Nanobody variants against the proteic killer suppression protein

The target was the proteic killer suppression protein from Betaproteobacteria.

Target sequence: MIKSFRHKGLQAFFELGTKAGIQAAHAPKLARQLARLDQAQQPQDMNLPGWGLHSLQGNLNGYWSVSVNGNWRMTFTFEGLDAVLVDYQDYH

Starting nanobody (VHH), numbered sequentially along the chain: QLQLVESGGGLVQAGGSLRLSCTASGSMYAFGWFRQGPGKEREFVAYISRDDDDTYYADSVKGRFTISRDNAKNTLYLQMNSLKSEDTAVYYCAASIGARLSDHVWGKGTRVTVSS

This is the structural model for those sequences.
């Protein structure tokens, strides 16, 4: 399950459905990615075609990334079976 | 079945303050305030999470409005300070029933008129 967010606009999208804190064009894919992440028990459950799942390094060691659109990524880590610190950011 | 009832709307002078309340008939997951001005589409105002008081505000109200809640009373609040004529609208409480992009429940609205 998703237990926490770093990105508050993404959290509001997930919990209340408002697009005010995200790019509206990303909403369909973010909805699919969030729905999958909420059911995921490990990062590899996010390994779907076109999502580009990969692990991050450096200051984000232990985090994972999937591609939203263009340079935008959803990032997360796991505590046990739960996804935590879910973020949504422009990689550049 | 599940119902949201807003209160606290009224007429106020520009620069003034109002506090809106929204009482839910049962437990809700997350809460928000929306508003619809004359001839405009409904727009997002503020959000608060159910469990950890995470908040998010529209840019037009940030620094002036504060969302809060009292879980023991199933009540959501919007403290509106430094009101402007552009804040004139019907204010709606909304709540999600579940955690996962679920449908919302809407209140009937409370009217706020800010006179210049």
């Amino acid at each position: 399950m998703i237990k926490s967010f770093r990105h508050k606009g993404l959290q509001a999208f997930f919990e209340l459905g408002t697009k005010a804190g995200i790019q509206a064009a990303h909403a369909p894919k973010l909805a699919r990615q969030l729905a999958r992440l909420d059911q995921a028990q490990q990062p590899q459950d996010m390994n779907l075609p076109g999502w580009g799942l990969h692990s991050l390094q450096g200051n984000l060691n232990g985090y994972w990334s999937v591609s939203v659109n263009g340079n935008w990524r959803m990032t997360f880590t796991f505590e046990g079976l739960d996804a935590v610190l879910v973020d949504y950011q422009d990689y550049h | 079945q599940l119902q949201l009832v807003e209160s606290g709307g009224g007429l106020v002078q520009a620069g003034g303050s109002l506090r809106l309340s929204c009482t839910a008939s049962g437990s809700m997951y997350a809460f928000g305030w929306f508003r619809q001005g004359p001839g405009k589409e409904r727009e997002f105002v503020a959000y608060i999470s159910r469990d950890d008081d995470d908040t998010y505000y529209a840019d037009s109200v940030k620094g002036r409005f504060t969302i809060s809640r009292d879980n023991a009373k199933n009540t959501l609040y919007l403290q509106m300070n430094s009101l402007k004529s552009e804040d004139t609208a019907v204010y709606y409480c909304a709540a999600s029933i579940g955690a996962r992009l679920s449908d919302h429940v809407w209140g009937k609205g409370t009217r706020v008129t800010v006179s210049s």

All structures and binding effects described here were predicted by computation rather than measured in a lab.

1. The first variant combined G32I, just after the binder's CDR1, with A99M in CDR3. The starting design could not be placed reliably on the target, so neither original residue had assignable contacts. The pair was predicted to impair binding. Its placement was also uncertain, and neither mutation could be singled out.

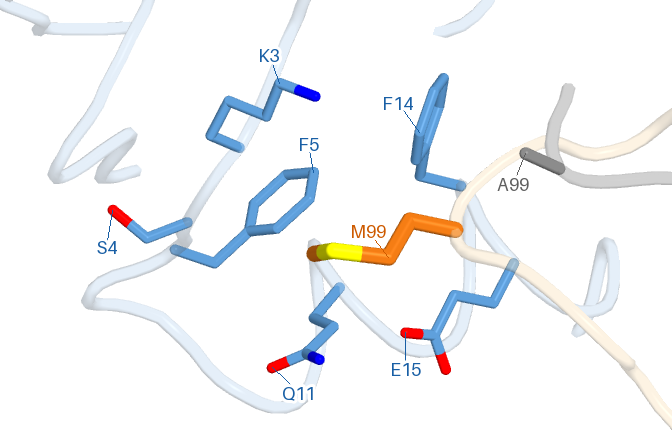
Binder mutation A99M with target Q11, F14 and E15; close-ups show the old side chain in gray, the new one in orange and target residues in blue. The close-ups each come from a single predicted structure, whose polar contacts are dashed; some don't hold up in repeat predictions, and the text doesn't count them.

2. R100G removed a long, positive CDR3 side chain whose partners were unknown. This was expected to reduce affinity relative to the start. No dependable binding geometry emerged to explain why.

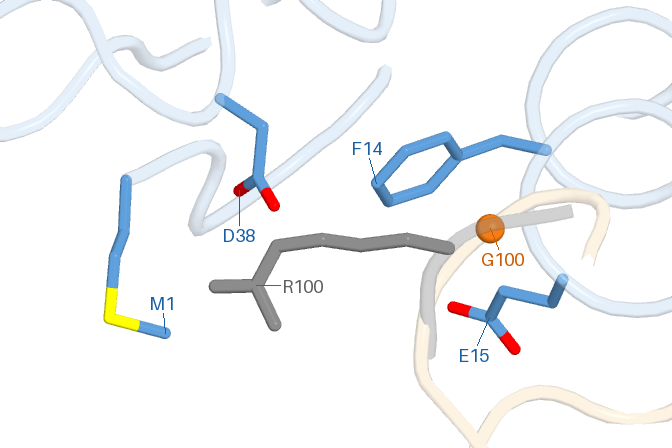
Binder mutation R100G with target M1, F14, E15 and D38.

3. Y47N replaced a tyrosine at the start of CDR2, again without defined contacts, with a small amide. The prediction was impaired binding, and the complex remained too uncertain to interpret.

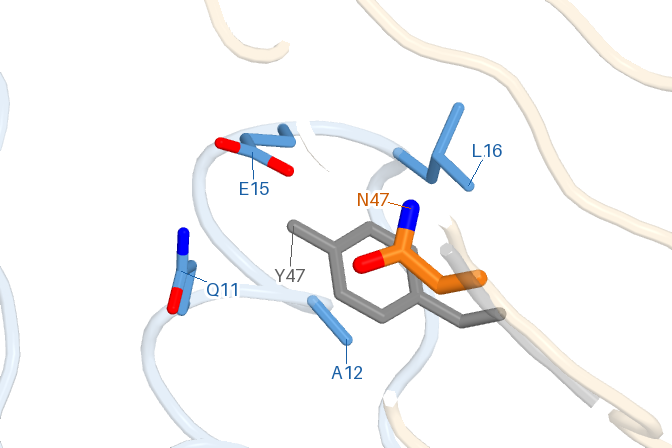
Binder mutation Y47N with target Q11, A12, E15 and L16.

4. Y47K put a flexible, positive side chain in place of the same tyrosine. It too was expected to reduce affinity. Both replacements removed the aromatic ring, which may have mattered, but neither gave trustworthy contacts.

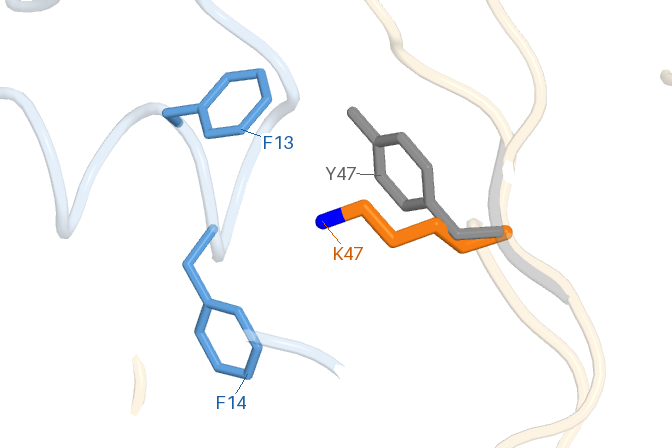
Binder mutation Y47K with target F13 and F14, the old binder overlaid on the new pose.

5. S49F and T55W swapped small hydroxyl residues in the CDR2 region, neither with known partners, for large aromatics. Together they were predicted to impair binding. The binder's orientation stayed unresolved, leaving the cause open.

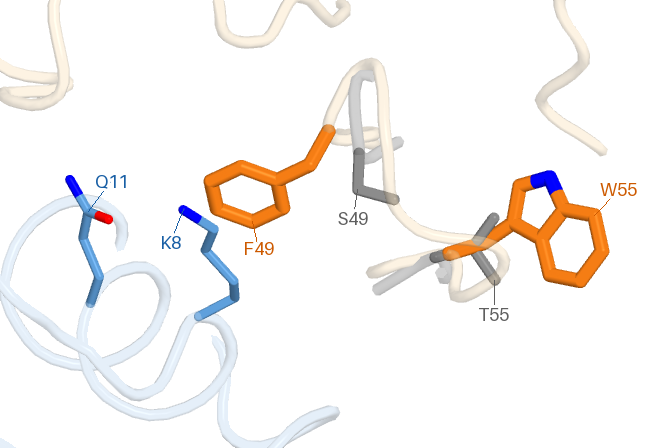
Binder mutations S49F and T55W with target K8 and Q11, the old binder overlaid on the new pose.

6. H104Y enlarged a ring near the end of CDR3, where the histidine's contacts could not be assigned. Reduced affinity was expected. There was no reliable structure to suggest a reason, and the start remained the working design.

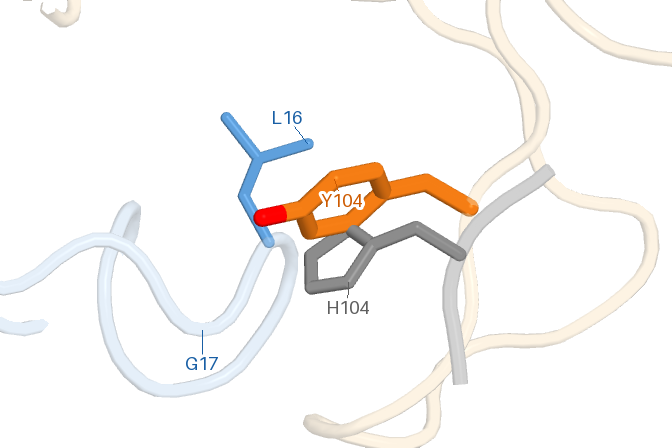
Binder mutation H104Y with target L16 and G17.

7. F31A trimmed a CDR1 phenylalanine with no established contacts down to a methyl group. It was predicted to improve binding and became the working design. The nanobody now adopted a well-defined position, with its A31 just grazing target L16. The bulky ring had probably kept this face of the binder from settling against the target's helix.

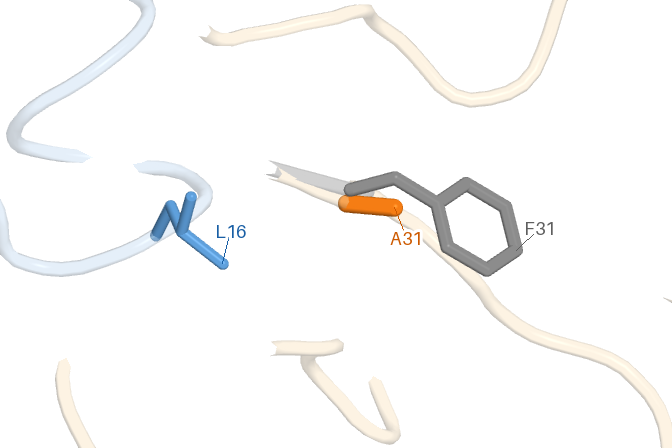
Binder mutation F31A with target L16.

8. A94W placed tryptophan at the base of CDR3, where alanine had lightly touched target L16. This was expected to reduce affinity sharply. The well-defined placement disappeared, suggesting that there was no room for an indole ring beside that leucine.

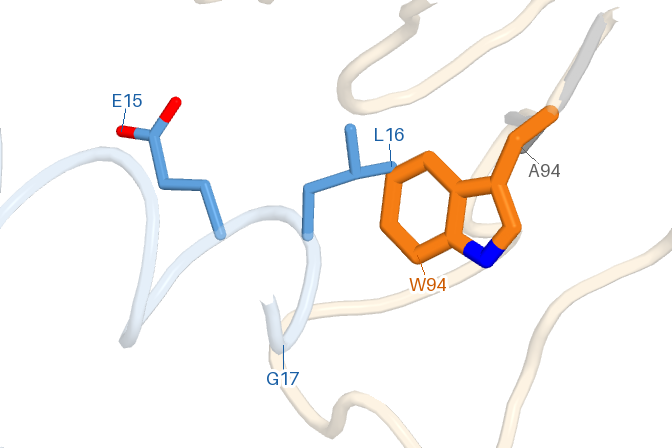
Binder mutation A94W with target E15, L16 and G17, the variant overlaid on the earlier design's pose.

9. A31I and R50H changed binder residues that had brushed target L16 and E15, respectively. The combination was predicted to impair binding severely, and the complex became uncertain. Branched isoleucine may have brought back the crowding at binder position 31, although losing arginine's charge near the glutamate could also have contributed.

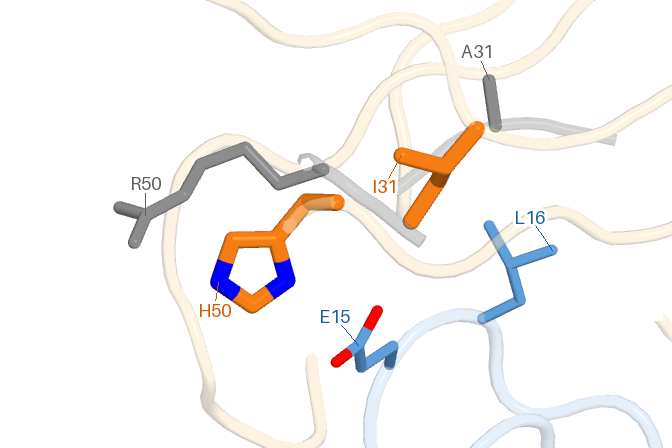
Binder mutations A31I and R50H with target E15 and L16.

10. Y47K was next made in the F31A background. Here the tyrosine lay against target Q11, A12, E15 and L16 and hydrogen-bonded to E15. A large reduction in affinity was expected, and the variant had no reliable placement. Lysine could in principle pair with the glutamate, but it likely could not replace a broad ring resting along the helix.

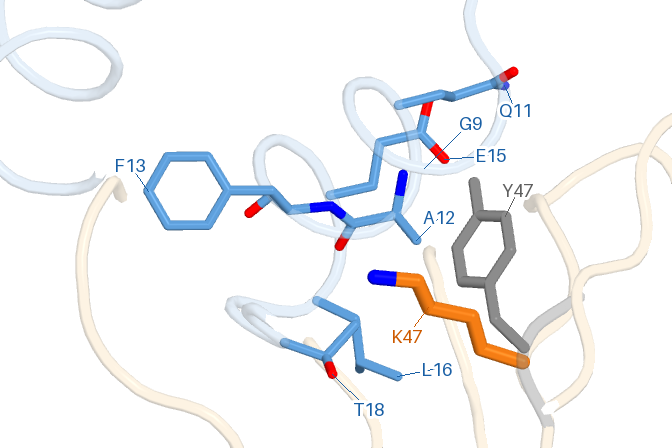
Binder mutation Y47K with target Q11, A12, E15 and L16, the variant overlaid on the earlier design's pose.

11. D54S removed a CDR2 carboxylate that sat against target K8 and Q11, forming a salt bridge with the lysine and a hydrogen bond with the glutamine. The mutation was predicted to impair binding. Serine made only a hydrogen bond to target K8, probably a poor substitute for the charge pair, even though binder H104 gained packing against target L16.

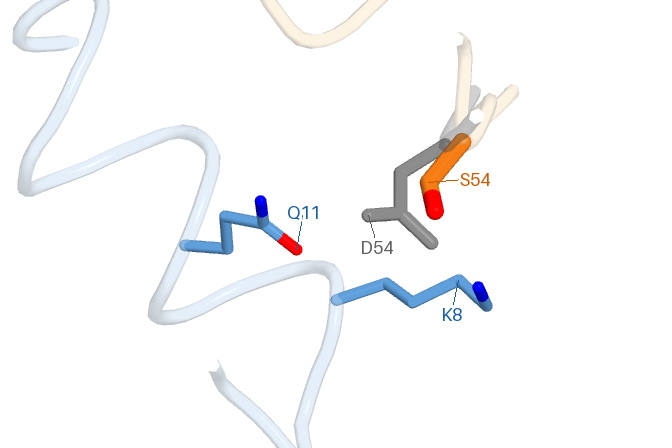
Binder mutation D54S with target K8 and Q11.

12. A31M and S49H enlarged small binder residues: the alanine had skimmed target L16, and the serine target Q11 and E15. Binding was predicted to be greatly impaired. The nanobody could no longer be positioned with confidence, consistent with crowding against the helix, though either mutation could have been responsible.

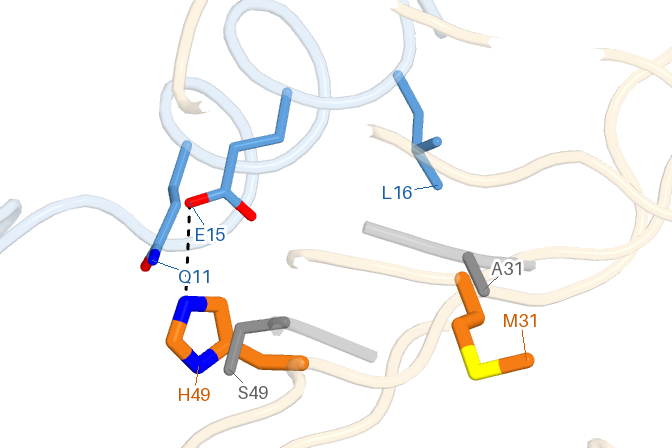
Binder mutations S49H and A31M with target Q11, E15 and L16.

13. A99R and H104L came together in CDR3. The alanine had made only glancing contact with target F14 and E15, as had the histidine with target L16. The pair was expected to enhance affinity greatly, and both mutations entered the working design. Binder R99 reached target M1, hydrogen-bonded to the backbone of I2 and formed a salt bridge with D38. Binder L104 nestled against target L16, while binder Y56 gained contact with target A12. Arginine's reach and charge plausibly suited the acidic site, and leucine its hydrophobic neighbor, but their contributions were not separated.

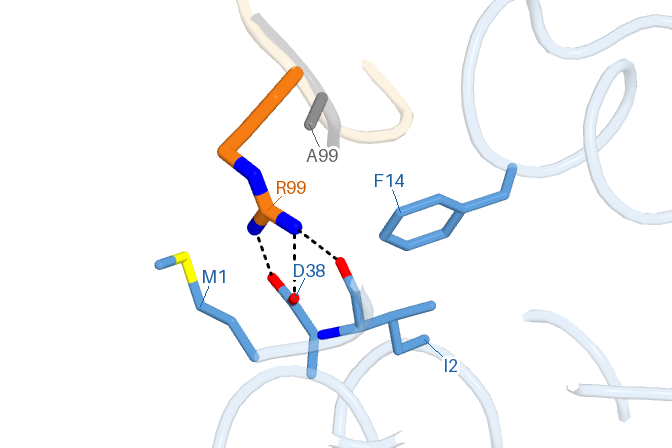
Binder mutation A99R with target M1, I2, F14 and D38.

14. D54S was applied to this new working design, where the aspartate still paired with target K8 and hydrogen-bonded to Q11. It was again expected to reduce affinity. Serine touched and hydrogen-bonded to target K8, but the salt bridge was gone, and binder Y47 also lost a hydrogen bond to target Q11. The aspartate seemed to support a small polar network.

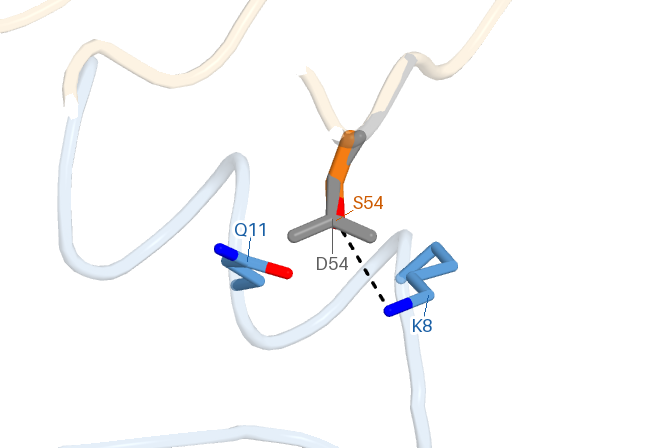
Binder mutation D54S with target K8 and Q11.

15. R100G removed a binder side chain that now rested on target F14. In this background it was predicted to improve binding, and it was carried forward. Glycine only grazed target F14 and E15, but the neighboring binder L101 gained packing against target A35. Less bulk or greater backbone freedom may have let the loop seat that leucine better. The opposite result in variant 2 suggested that the benefit depended on the mutations acquired since.

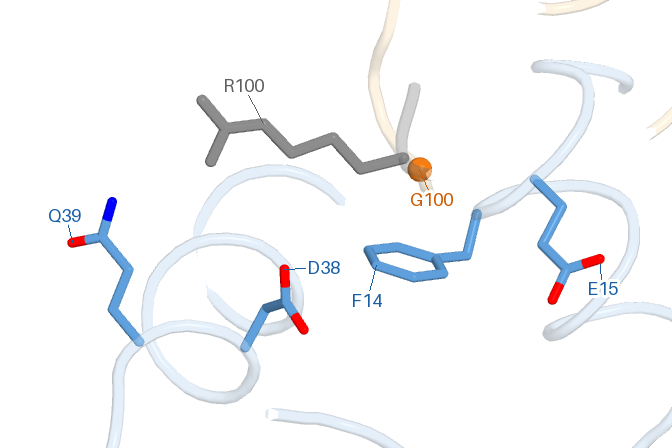
Binder mutation R100G with target F14, E15, D38 and Q39.

16. L104M exchanged the binder leucine lying against target L16 for a longer, unbranched side chain. The expectation was reduced affinity. Methionine kept that contact, while binder L101 gained target F13 and lost A35. The more flexible side chain may have held CDR3 in a less favorable position.

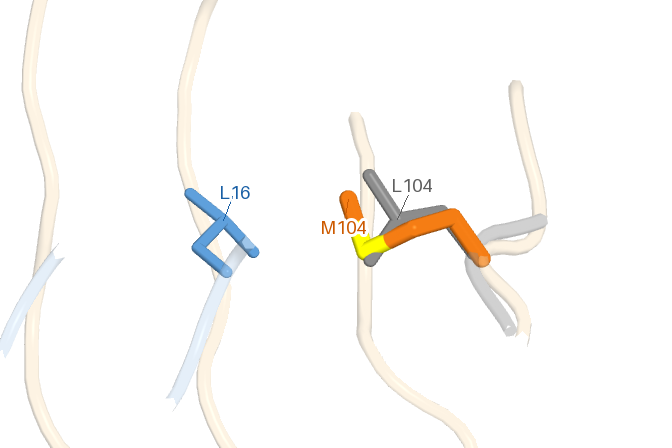
Binder mutation L104M with target L16.

17. L101F altered the CDR3 leucine that sat among target F14, A31, L34 and A35, its backbone hydrogen-bonded to that of F14. Predicted binding was essentially unchanged, and the working design kept leucine. Phenylalanine preserved the backbone bond and most of the packing, trading target A35 for F13. This hydrophobic patch apparently accepted either shape.

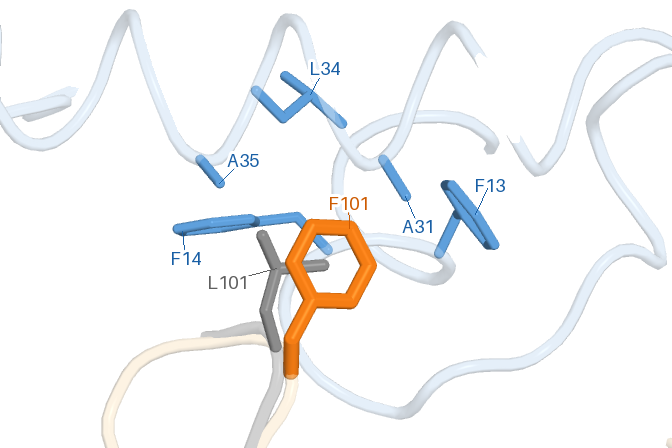
Binder mutation L101F with target F13, F14, A31, L34 and A35.

18. D54S was made with R100G in place, the aspartate still holding its salt bridge to target K8 and hydrogen bond to Q11. Once more, it was predicted to impair binding. Serine contacted and hydrogen-bonded to target K8. Binder Y47 exchanged its hydrogen bond to target Q11 for simple packing, and binder L101 picked up target F13. These gains apparently did not offset the lost polar interactions.

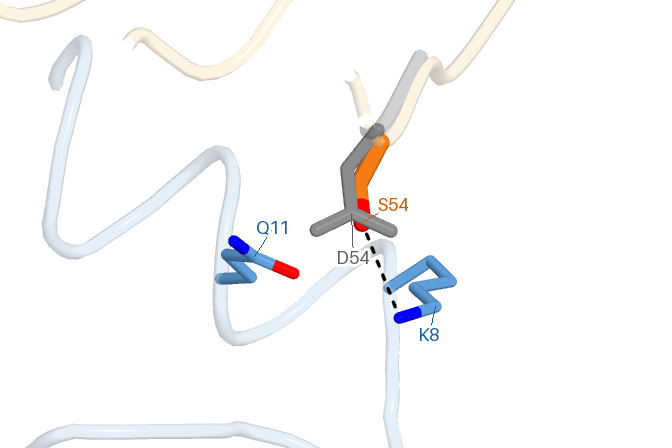
Binder mutation D54S with target K8 and Q11.

19. I97T and R99S put small hydroxyl residues into CDR3. The isoleucine had no persistent target contact, whereas the arginine engaged target M1, the I2 backbone and D38. The pair was expected to reduce affinity. Threonine likewise found no steady partner and serine scarcely reached target D38, although binder Y47 gained packing against target Q11. Losing the arginine's interactions was the likelier cause, but an effect of I97T on loop shape could not be excluded.

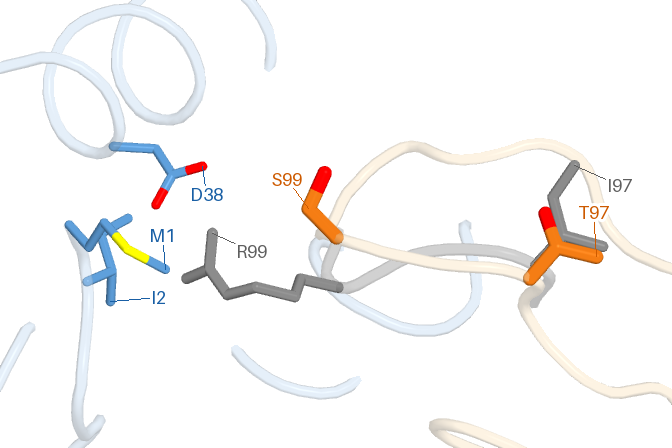
Binder mutations R99S and I97T with target M1, I2 and D38.

The best design overall was variant 15, carrying F31A, A99R, R100G and H104L. It was predicted to bind far better than the start, with a confidently modelled interface.

Final sequence: QLQLVESGGGLVQAGGSLRLSCTASGSMYAAGWFRQGPGKEREFVAYISRDDDDTYYADSVKGRFTISRDNAKNTLYLQMNSLKSEDTAVYYCAASIGRGLSDLVWGKGTRVTVSS

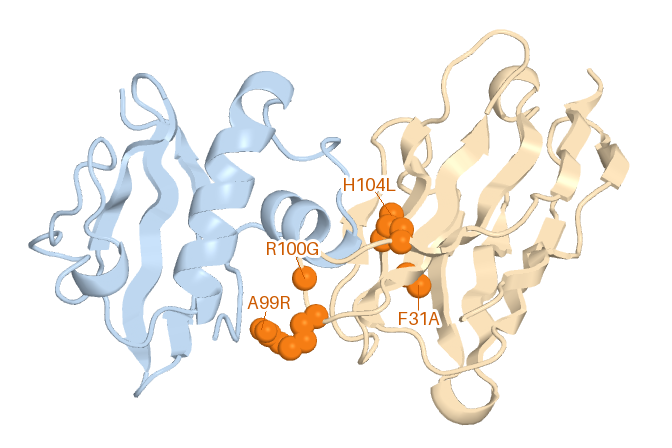
The whole final complex, with the target in pale blue, the binder in pale orange and side chains that differ from the start as orange spheres.

The predictions favored a binder that fitted closely along the target helix from K8 to L16. On the binder, that meant an aspartate at 54 to pair with target K8, and a tyrosine at 47 to cover the helix and hydrogen-bond to target Q11 and E15. Leucine at binder position 104 suited target L16 better than methionine did. Binder A30, F34, F44 and Y56 added packing along this helix and the following loop, though they were never varied.

In CDR3, the models favored a long, positive side chain at 99 reaching target D38, glycine at 100 once the other mutations were present, and leucine or phenylalanine at 101 against the hydrophobic patch around target F14 and L34. They also preferred a small residue at binder position 31. The changes to avoid were removing the binder's ring at 47 or charge at 54, and adding bulk where it approached the helix closely: at 31, at 94 and possibly at 49, which was only changed alongside other mutations.